# Fitting a nanobody to a pentapeptide repeat protein

The target, a pentapeptide repeat-containing protein from an unclassified Nostoc, presents a patch of loops where carboxylates, amides and exposed backbone lie among a few hydrophobic side chains. A binder must cover the greasy groups while compensating any polar group it takes out of water.

Target sequence: MRGVDLCNINLEGSILIIDLSGAILRKANLRNTLWGDHCSCQEADFSGSDFTGINNESSCVFLRCNFSNTIWNQADLWQSTFEDCDLTDVNFDNADFSEVKLYG

Starting nanobody (VHH): QVQLQESGGGLVQAGGSLRLSCAASGSDSPFHLSGWYRQAPGKQRELLASININGNAAYADSVKDRFTISRDNAKNTVYLQINSLKPEDTAVYYCNSKNRIGGGYYEEYWGQGTQVTVSS

This is the structural model for those sequences.
């Protein structure tokens, strides 16, 4: 998916098994998505996107992704790792980030 | 000992509907994540729908507008309403539930499956 422009895409309520590494998903609707088992995503741009209610089947790894200005109300990404990600101006209201690992 | 039991399958004509149930026994609390899968002969098992402990539901694109997952925490039961059924929906339908057990591990439970057969 590298370089694919998916800005403003509506994926609300979708099960996501696809690798979104390198994709551009600015201002996407990712509300209530389920991210597949042991998902991994590198160098994706999710800036401005809505992750409200996001969940995973098991741990996910995000490496060098842009999550600036994103919304994570009621998010639960238990045991997931964010490494070298941009988390500027993230809204964590009512998010469950217990056991989430943040590096960088 | 946690056990999952599916019910509600059967023979139905194309265009019909069924409501599948997955009742859990041996657990006093809701599961973190529950889902419905199906497997047709000669095909890989596929995830159709999931629902987490807060009621947030997600669907595979192939069924998103026809299937609805729901849960009743008081009965520790997960449902799948399957509408507008087609012969290609014929499969064994399985429920799956997961509990967190710490350290990044799940306990995962499967039912034995319920057959759905859709005739033309």

All structures and binding effects described here are computed, and none is measured. Residues are numbered sequentially along each chain, without an antibody numbering scheme. Each candidate makes one substitution in the template, the best design so far, and is compared with it.

## p.Lys98His

On this prediction, p.Lys98His would make binding much weaker. The binder's Lys98, in CDR3, forms a salt bridge with target Glu57, whereas the variant cannot be placed reliably. Histidine is shorter and mostly neutral, so it probably supplies neither the reach nor the charge. Lysine stays.

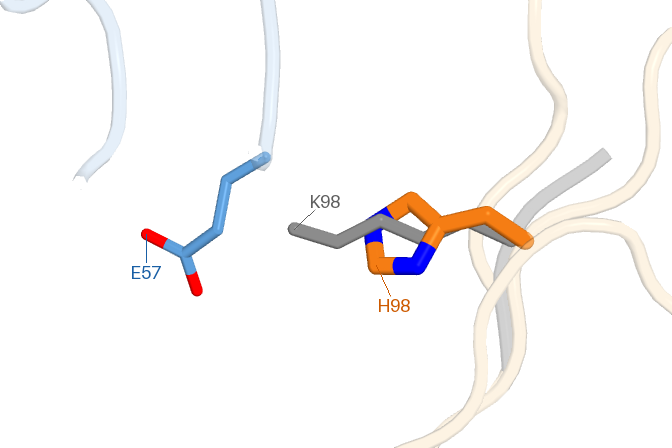
p.Lys98His laid onto the template's pose near Glu57, with the old side chain gray, the new one orange and target residues blue. In every panel, a dashed line is a polar contact in that particular model; the discussion ignores those that don't recur across predictions.

## p.Tyr106Val

With p.Tyr106Val, predicted binding holds about steady. Tyrosine at this CDR3 position rests against target Trp78, and valine does too. An aromatic ring therefore seems unnecessary for the contact, but the template is unchanged.

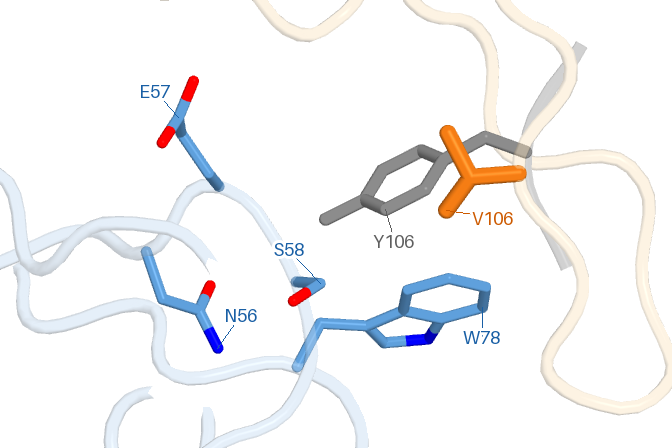
p.Tyr106Val with target Asn56, Glu57, Ser58 and Trp78.

## p.Ser50Asp

For the p.Ser50Asp variant, predicted affinity falls sharply. The binder's Ser50, in CDR2, grazes target Ile15 and Leu34; with aspartate, no dependable complex emerges. A larger, charged group probably fits poorly beside these hydrocarbons, which cannot replace the water it loses. Serine stays.

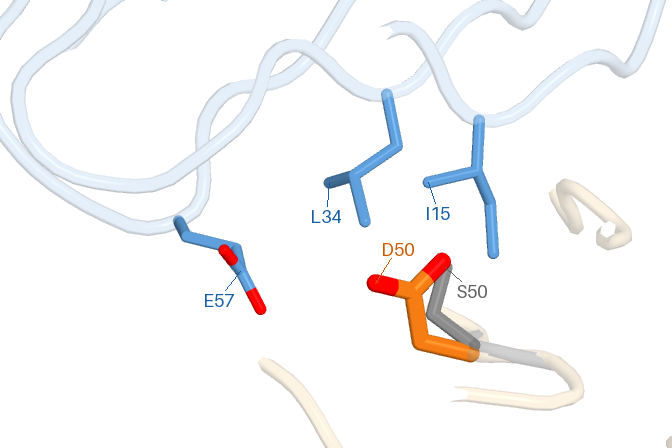
p.Ser50Asp laid onto the template's pose, with target Ile15, Leu34 and Glu57.

## p.Tyr106Glu

Relative to the template, p.Tyr106Glu makes the nanobody a better predicted binder. Glutamate keeps the contact with target Trp78, plausibly through its methylene groups. Meanwhile, binder Lys98 trades its salt bridge with target Glu57 for a hydrogen bond to that residue's backbone. These contacts do not clearly explain the gain. This candidate becomes the template.

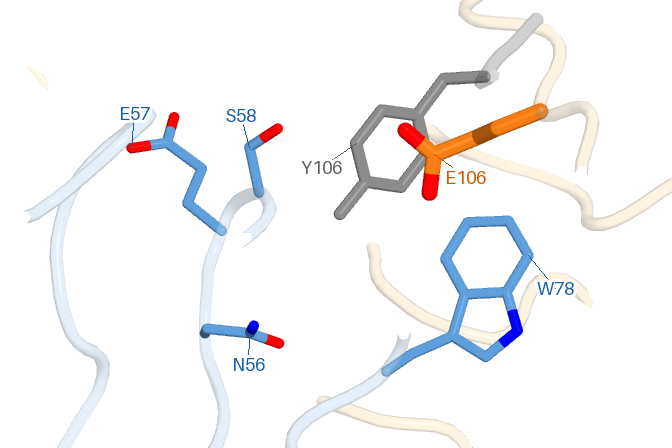
p.Tyr106Glu with target Asn56, Glu57, Ser58 and Trp78.

## p.Gly104Lys

The model suggests that p.Gly104Lys would leave binding essentially no different. The backbone of Gly104, in CDR3, hydrogen-bonds to target Gln79. Lysine gives up that bond and only brushes target Trp78, Gln79 and Glu99, without a salt bridge. The bond may be dispensable, or the light contacts may offset its loss. Glycine is retained.

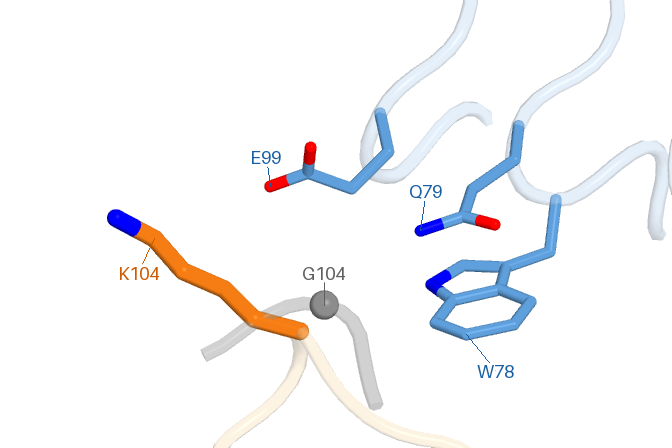
p.Gly104Lys with target Trp78, Gln79 and Glu99.

## p.Tyr105Lys

For p.Tyr105Lys, the computed result is that binding holds. Both tyrosine and lysine at this CDR3 position merely skim target Trp78. Exchanging a ring for a flexible cation to so little effect suggests a peripheral position. The template keeps tyrosine.

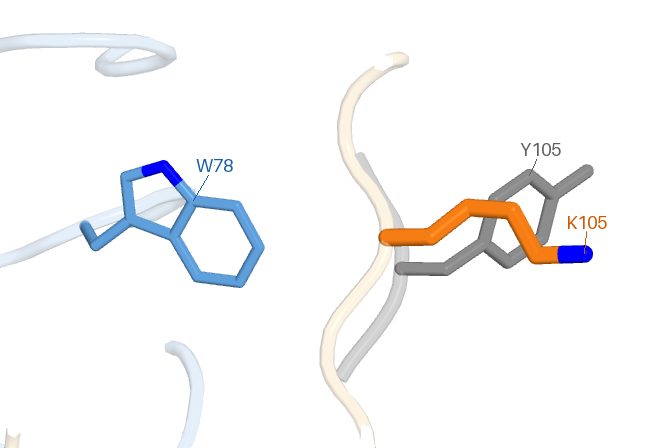
p.Tyr105Lys with target Trp78.

## p.Ala58Tyr

Modelled affinity drops steeply for the p.Ala58Tyr variant. In the template, Ala58 of CDR2 lies lightly against two target segments, Gly13 to Ile15 and Asn32 to Leu34. With tyrosine, the binding arrangement becomes uncertain. Light contact need not mean spare room: the methyl group probably occupies a space too tight for a ring. Alanine stays.

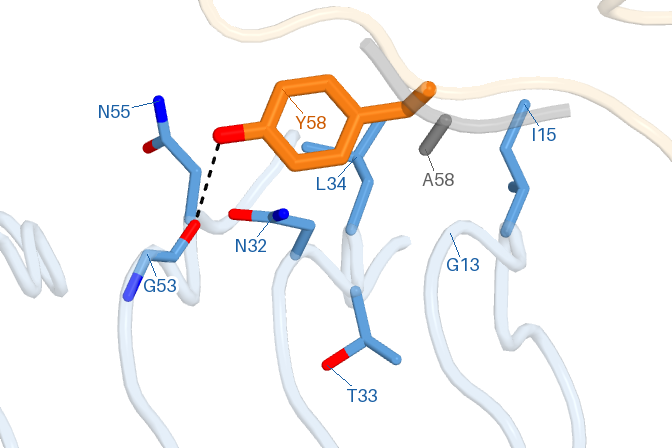
p.Ala58Tyr with target Gly13, Ile15, Asn32, Thr33, Leu34, Gly53 and Asn55.

## p.Ser50Asn

Compared with the template, p.Ser50Asn yields a poorer predicted binder. Where serine grazes target Ile15 and Leu34, asparagine presses against Leu34, and binder Ala58 now does so too. Closer contact may come at the price of burying an unsatisfied amide. Together with aspartate, this suggests that larger polar groups fit badly here, especially when charged. Serine remains.

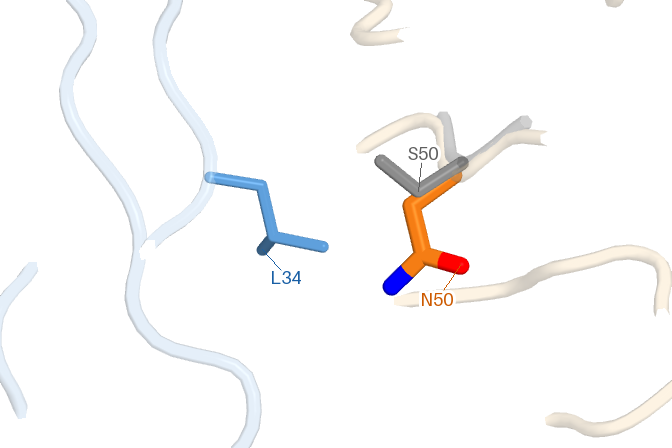
p.Ser50Asn with target Leu34.

## p.Tyr59Phe

On this prediction, p.Tyr59Phe would make little difference to binding. This CDR2 residue hydrogen-bonds through its backbone to the backbone of target Gly13 and Ile15, and phenylalanine preserves the pairing. The tyrosine hydroxyl appears to contribute little. The template is unchanged.

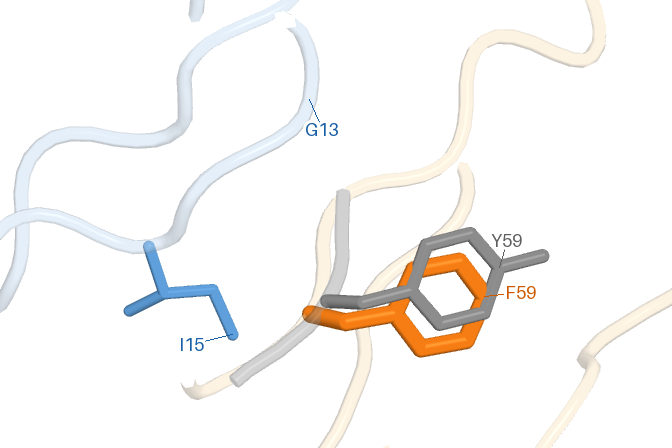
p.Tyr59Phe with target Gly13 and Ile15.

## p.Arg100Phe

With p.Arg100Phe, predicted binding worsens greatly. Arg100, in CDR3, forms a salt bridge with target Asp76 and lies against Trp78, a setting well suited to a flat, positive guanidinium group. The phenylalanine variant has no trustworthy docked position. Its ring could in principle meet the tryptophan, but cannot answer the aspartate's charge. Arginine stays.

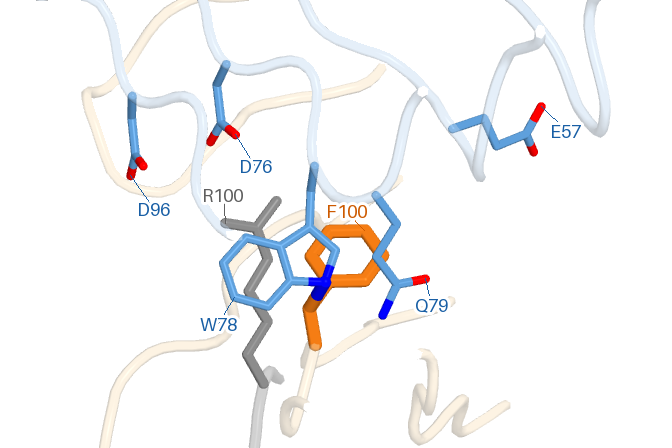
p.Arg100Phe with target Glu57, Asp76, Trp78, Gln79 and Asp96.

## p.Leu33Val

For the p.Leu33Val variant, computed affinity falls. The binder's Leu33, in CDR1, nestles against target Leu34, while valine makes no lasting contact with the target. Both are hydrophobic, so the likely problem is reach: valine is one carbon shorter. Leucine is kept.

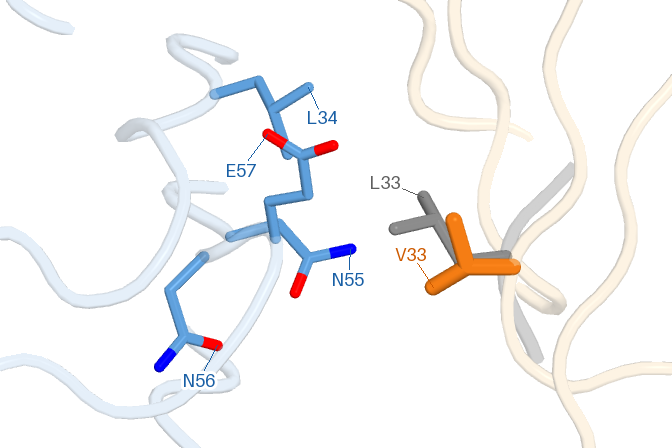
p.Leu33Val with target Leu34, Asn55, Asn56 and Glu57.

## p.Ala57Ser

Relative to the template, p.Ala57Ser gives a roughly equivalent predicted binder. Either residue at this CDR2 position makes only glancing contact with target Gly13 and Asn32. Neighbouring binder Ala58 settles against Gly13, without evident benefit. The added hydroxyl seems tolerated but finds no hydrogen-bond partner on the target, and alanine remains.

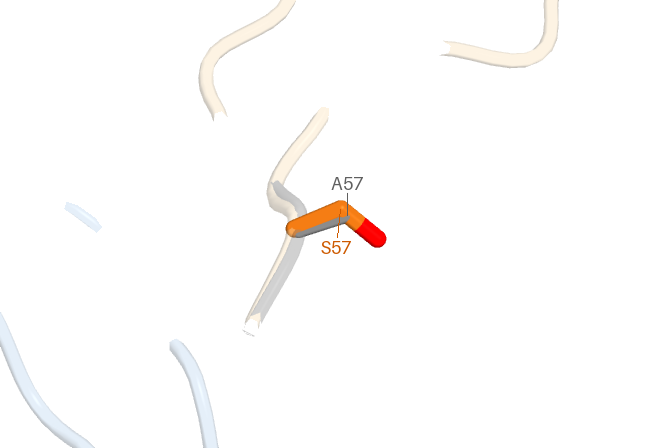
p.Ala57Ser, with no target residue close enough to be drawn.

## p.Ala58Ile

By the model's account, p.Ala58Ile would make binding far weaker. Alanine's light contacts with the target segments around Gly13 and Leu34 give way to a complex that cannot be modelled with confidence. Isoleucine might seem a natural partner for target Ile15 and Leu34, but, as with tyrosine, bulk probably outweighs hydrophobicity. Alanine stays.

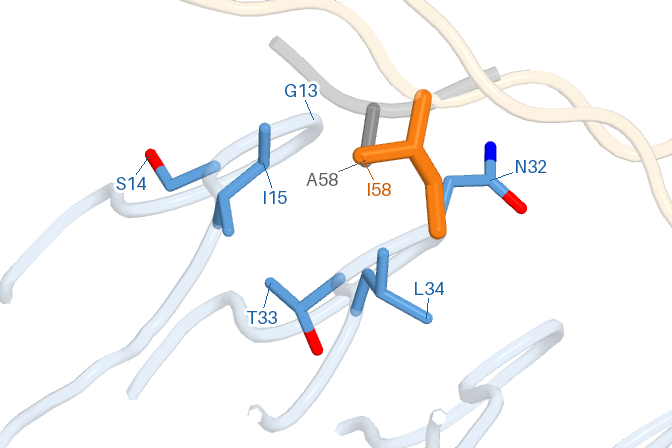
p.Ala58Ile with target Gly13, Ser14, Ile15, Asn32, Thr33 and Leu34.

## p.Arg100Leu

The predicted consequence of p.Arg100Leu is that binding worsens severely. Arginine engages both Asp76 and Trp78 on the target, whereas the leucine variant finds no convincing placement. Aromatic and aliphatic replacements fare alike, suggesting that hydrophobic surface cannot stand in for the salt bridge. Arginine is retained.

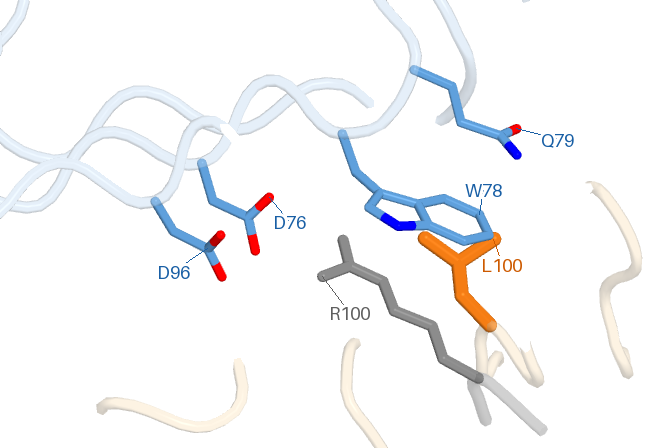
p.Arg100Leu laid onto the template's pose, with target Asp76, Trp78, Gln79 and Asp96.

## p.Tyr59Trp

Expected affinity falls for the p.Tyr59Trp variant. The backbone pairing with target Gly13 and Ile15 survives, but the binder's framework residue Lys64 loses its hydrogen bond to target Ser14. Since phenylalanine is tolerated, the larger indole may be disturbing its surroundings. Tyrosine stays.

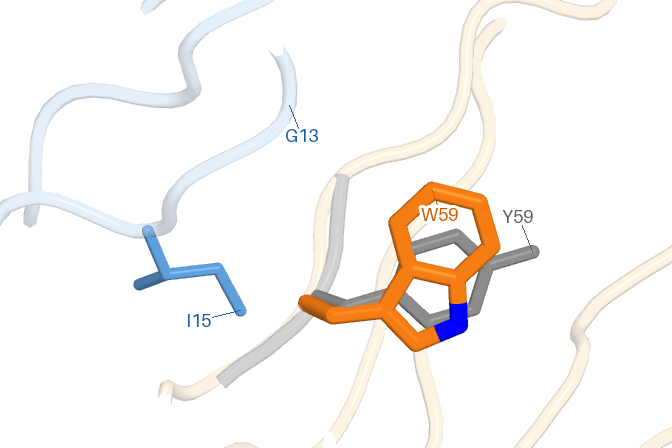
p.Tyr59Trp with target Gly13 and Ile15.

## p.Glu106Asp

Against the template, p.Glu106Asp makes the nanobody a poorer predicted binder. Aspartate still contacts target Trp78. Binder Lys98 regains its salt bridge with target Glu57, and binder Arg100 adds hydrogen bonds to target Asn56, including its backbone. These added contacts do not explain the decline. Negative charge alone evidently cannot account for glutamate's advantage, so its length may matter. Glutamate is kept.

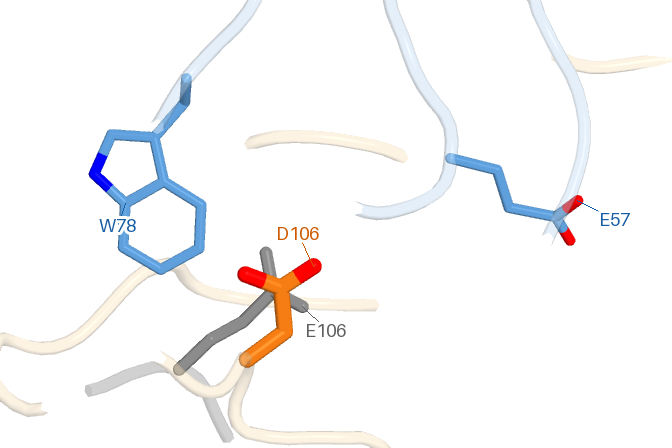
p.Glu106Asp with target Glu57 and Trp78.

## p.Ala58Gln

On this prediction, p.Ala58Gln would weaken binding drastically. Where alanine touches lightly, glutamine presses against target Gly13, Thr33 and Leu34 and hydrogen-bonds to the backbone of Asn32. The contacts look richer, yet the outcome matches tyrosine and isoleucine. Accommodating any of these larger side chains probably strains the surrounding fit. Alanine remains.

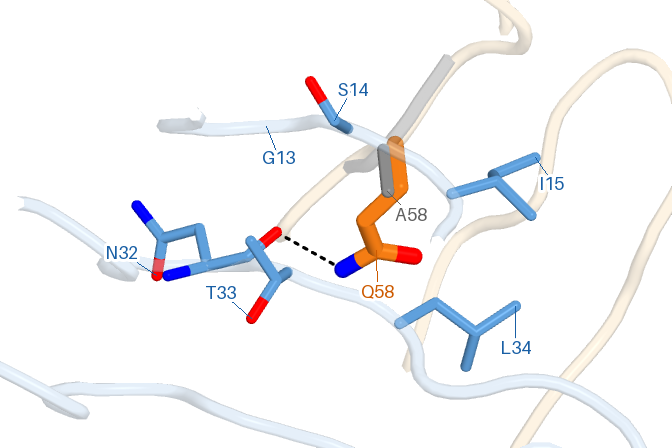
p.Ala58Gln with target Gly13, Ser14, Ile15, Asn32, Thr33 and Leu34.

## p.Asn56Ile

With p.Asn56Ile, predicted binding improves. The binder's Asn56, in CDR2, rests against target Asn32 without a hydrogen bond, and isoleucine keeps that contact. A hydrocarbon may cover this spot at a lower desolvation cost than an amide, although the unchanged contact does not establish the cause. This candidate becomes the template.

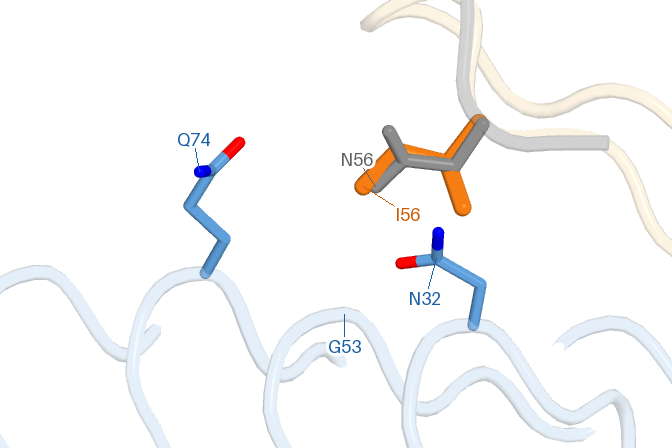
p.Asn56Ile with target Asn32, Gly53 and Gln74.

## The final design

The best design carries p.Asn56Ile + p.Tyr106Glu. It is predicted to bind far better than the starting nanobody, and its interface is modelled with confidence.

Final sequence: QVQLQESGGGLVQAGGSLRLSCAASGSDSPFHLSGWYRQAPGKQRELLASININGIAAYADSVKDRFTISRDNAKNTVYLQINSLKPEDTAVYYCNSKNRIGGGYEEEYWGQGTQVTVSS

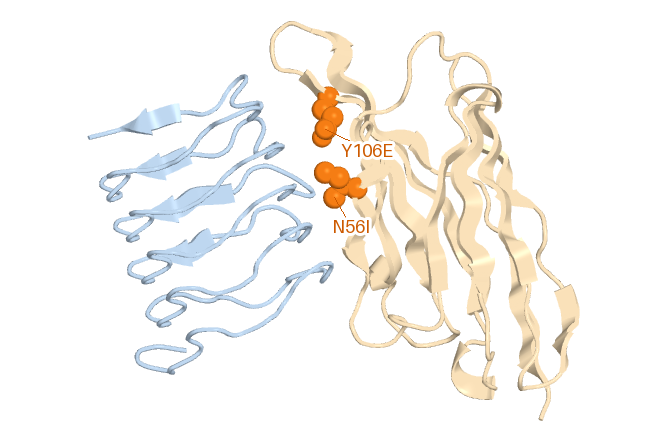
The whole final complex, with the target pale blue, the binder pale orange and the side chains that differ from the start as orange spheres.

## What this target wants from a binder

In CDR3, the predictions favor long, positive side chains facing the target's acidic residues: binder Arg100 against Asp76 and Trp78, and binder Lys98 at Glu57, whose backbone it engages in the final model. At binder position 106, beside Trp78, they prefer glutamate to tyrosine, valine or aspartate. Binder positions 104 and 105 tolerate lysine without benefit.

Around target Ile15, Asn32 and Leu34, they favor carefully sized residues. Binder Leu33 supplies hydrophobic reach, Ile56 supplies nonpolar cover, and Ser50 and Ala58 stay small. Binder position 59 pairs through its backbone with target Gly13 and Ile15 and accepts tyrosine or phenylalanine. The binder's framework adds Tyr37, hydrogen-bonded to target Glu57, and Leu47, against target Ile15, though neither is varied here.

The substitutions to avoid, on these predictions, remove the positive charge at binder positions 98 or 100, enlarge 50 or 58, shorten 33, or put tryptophan at 59. Extra contacts are no guarantee of better predicted binding when the side chain suits its space poorly.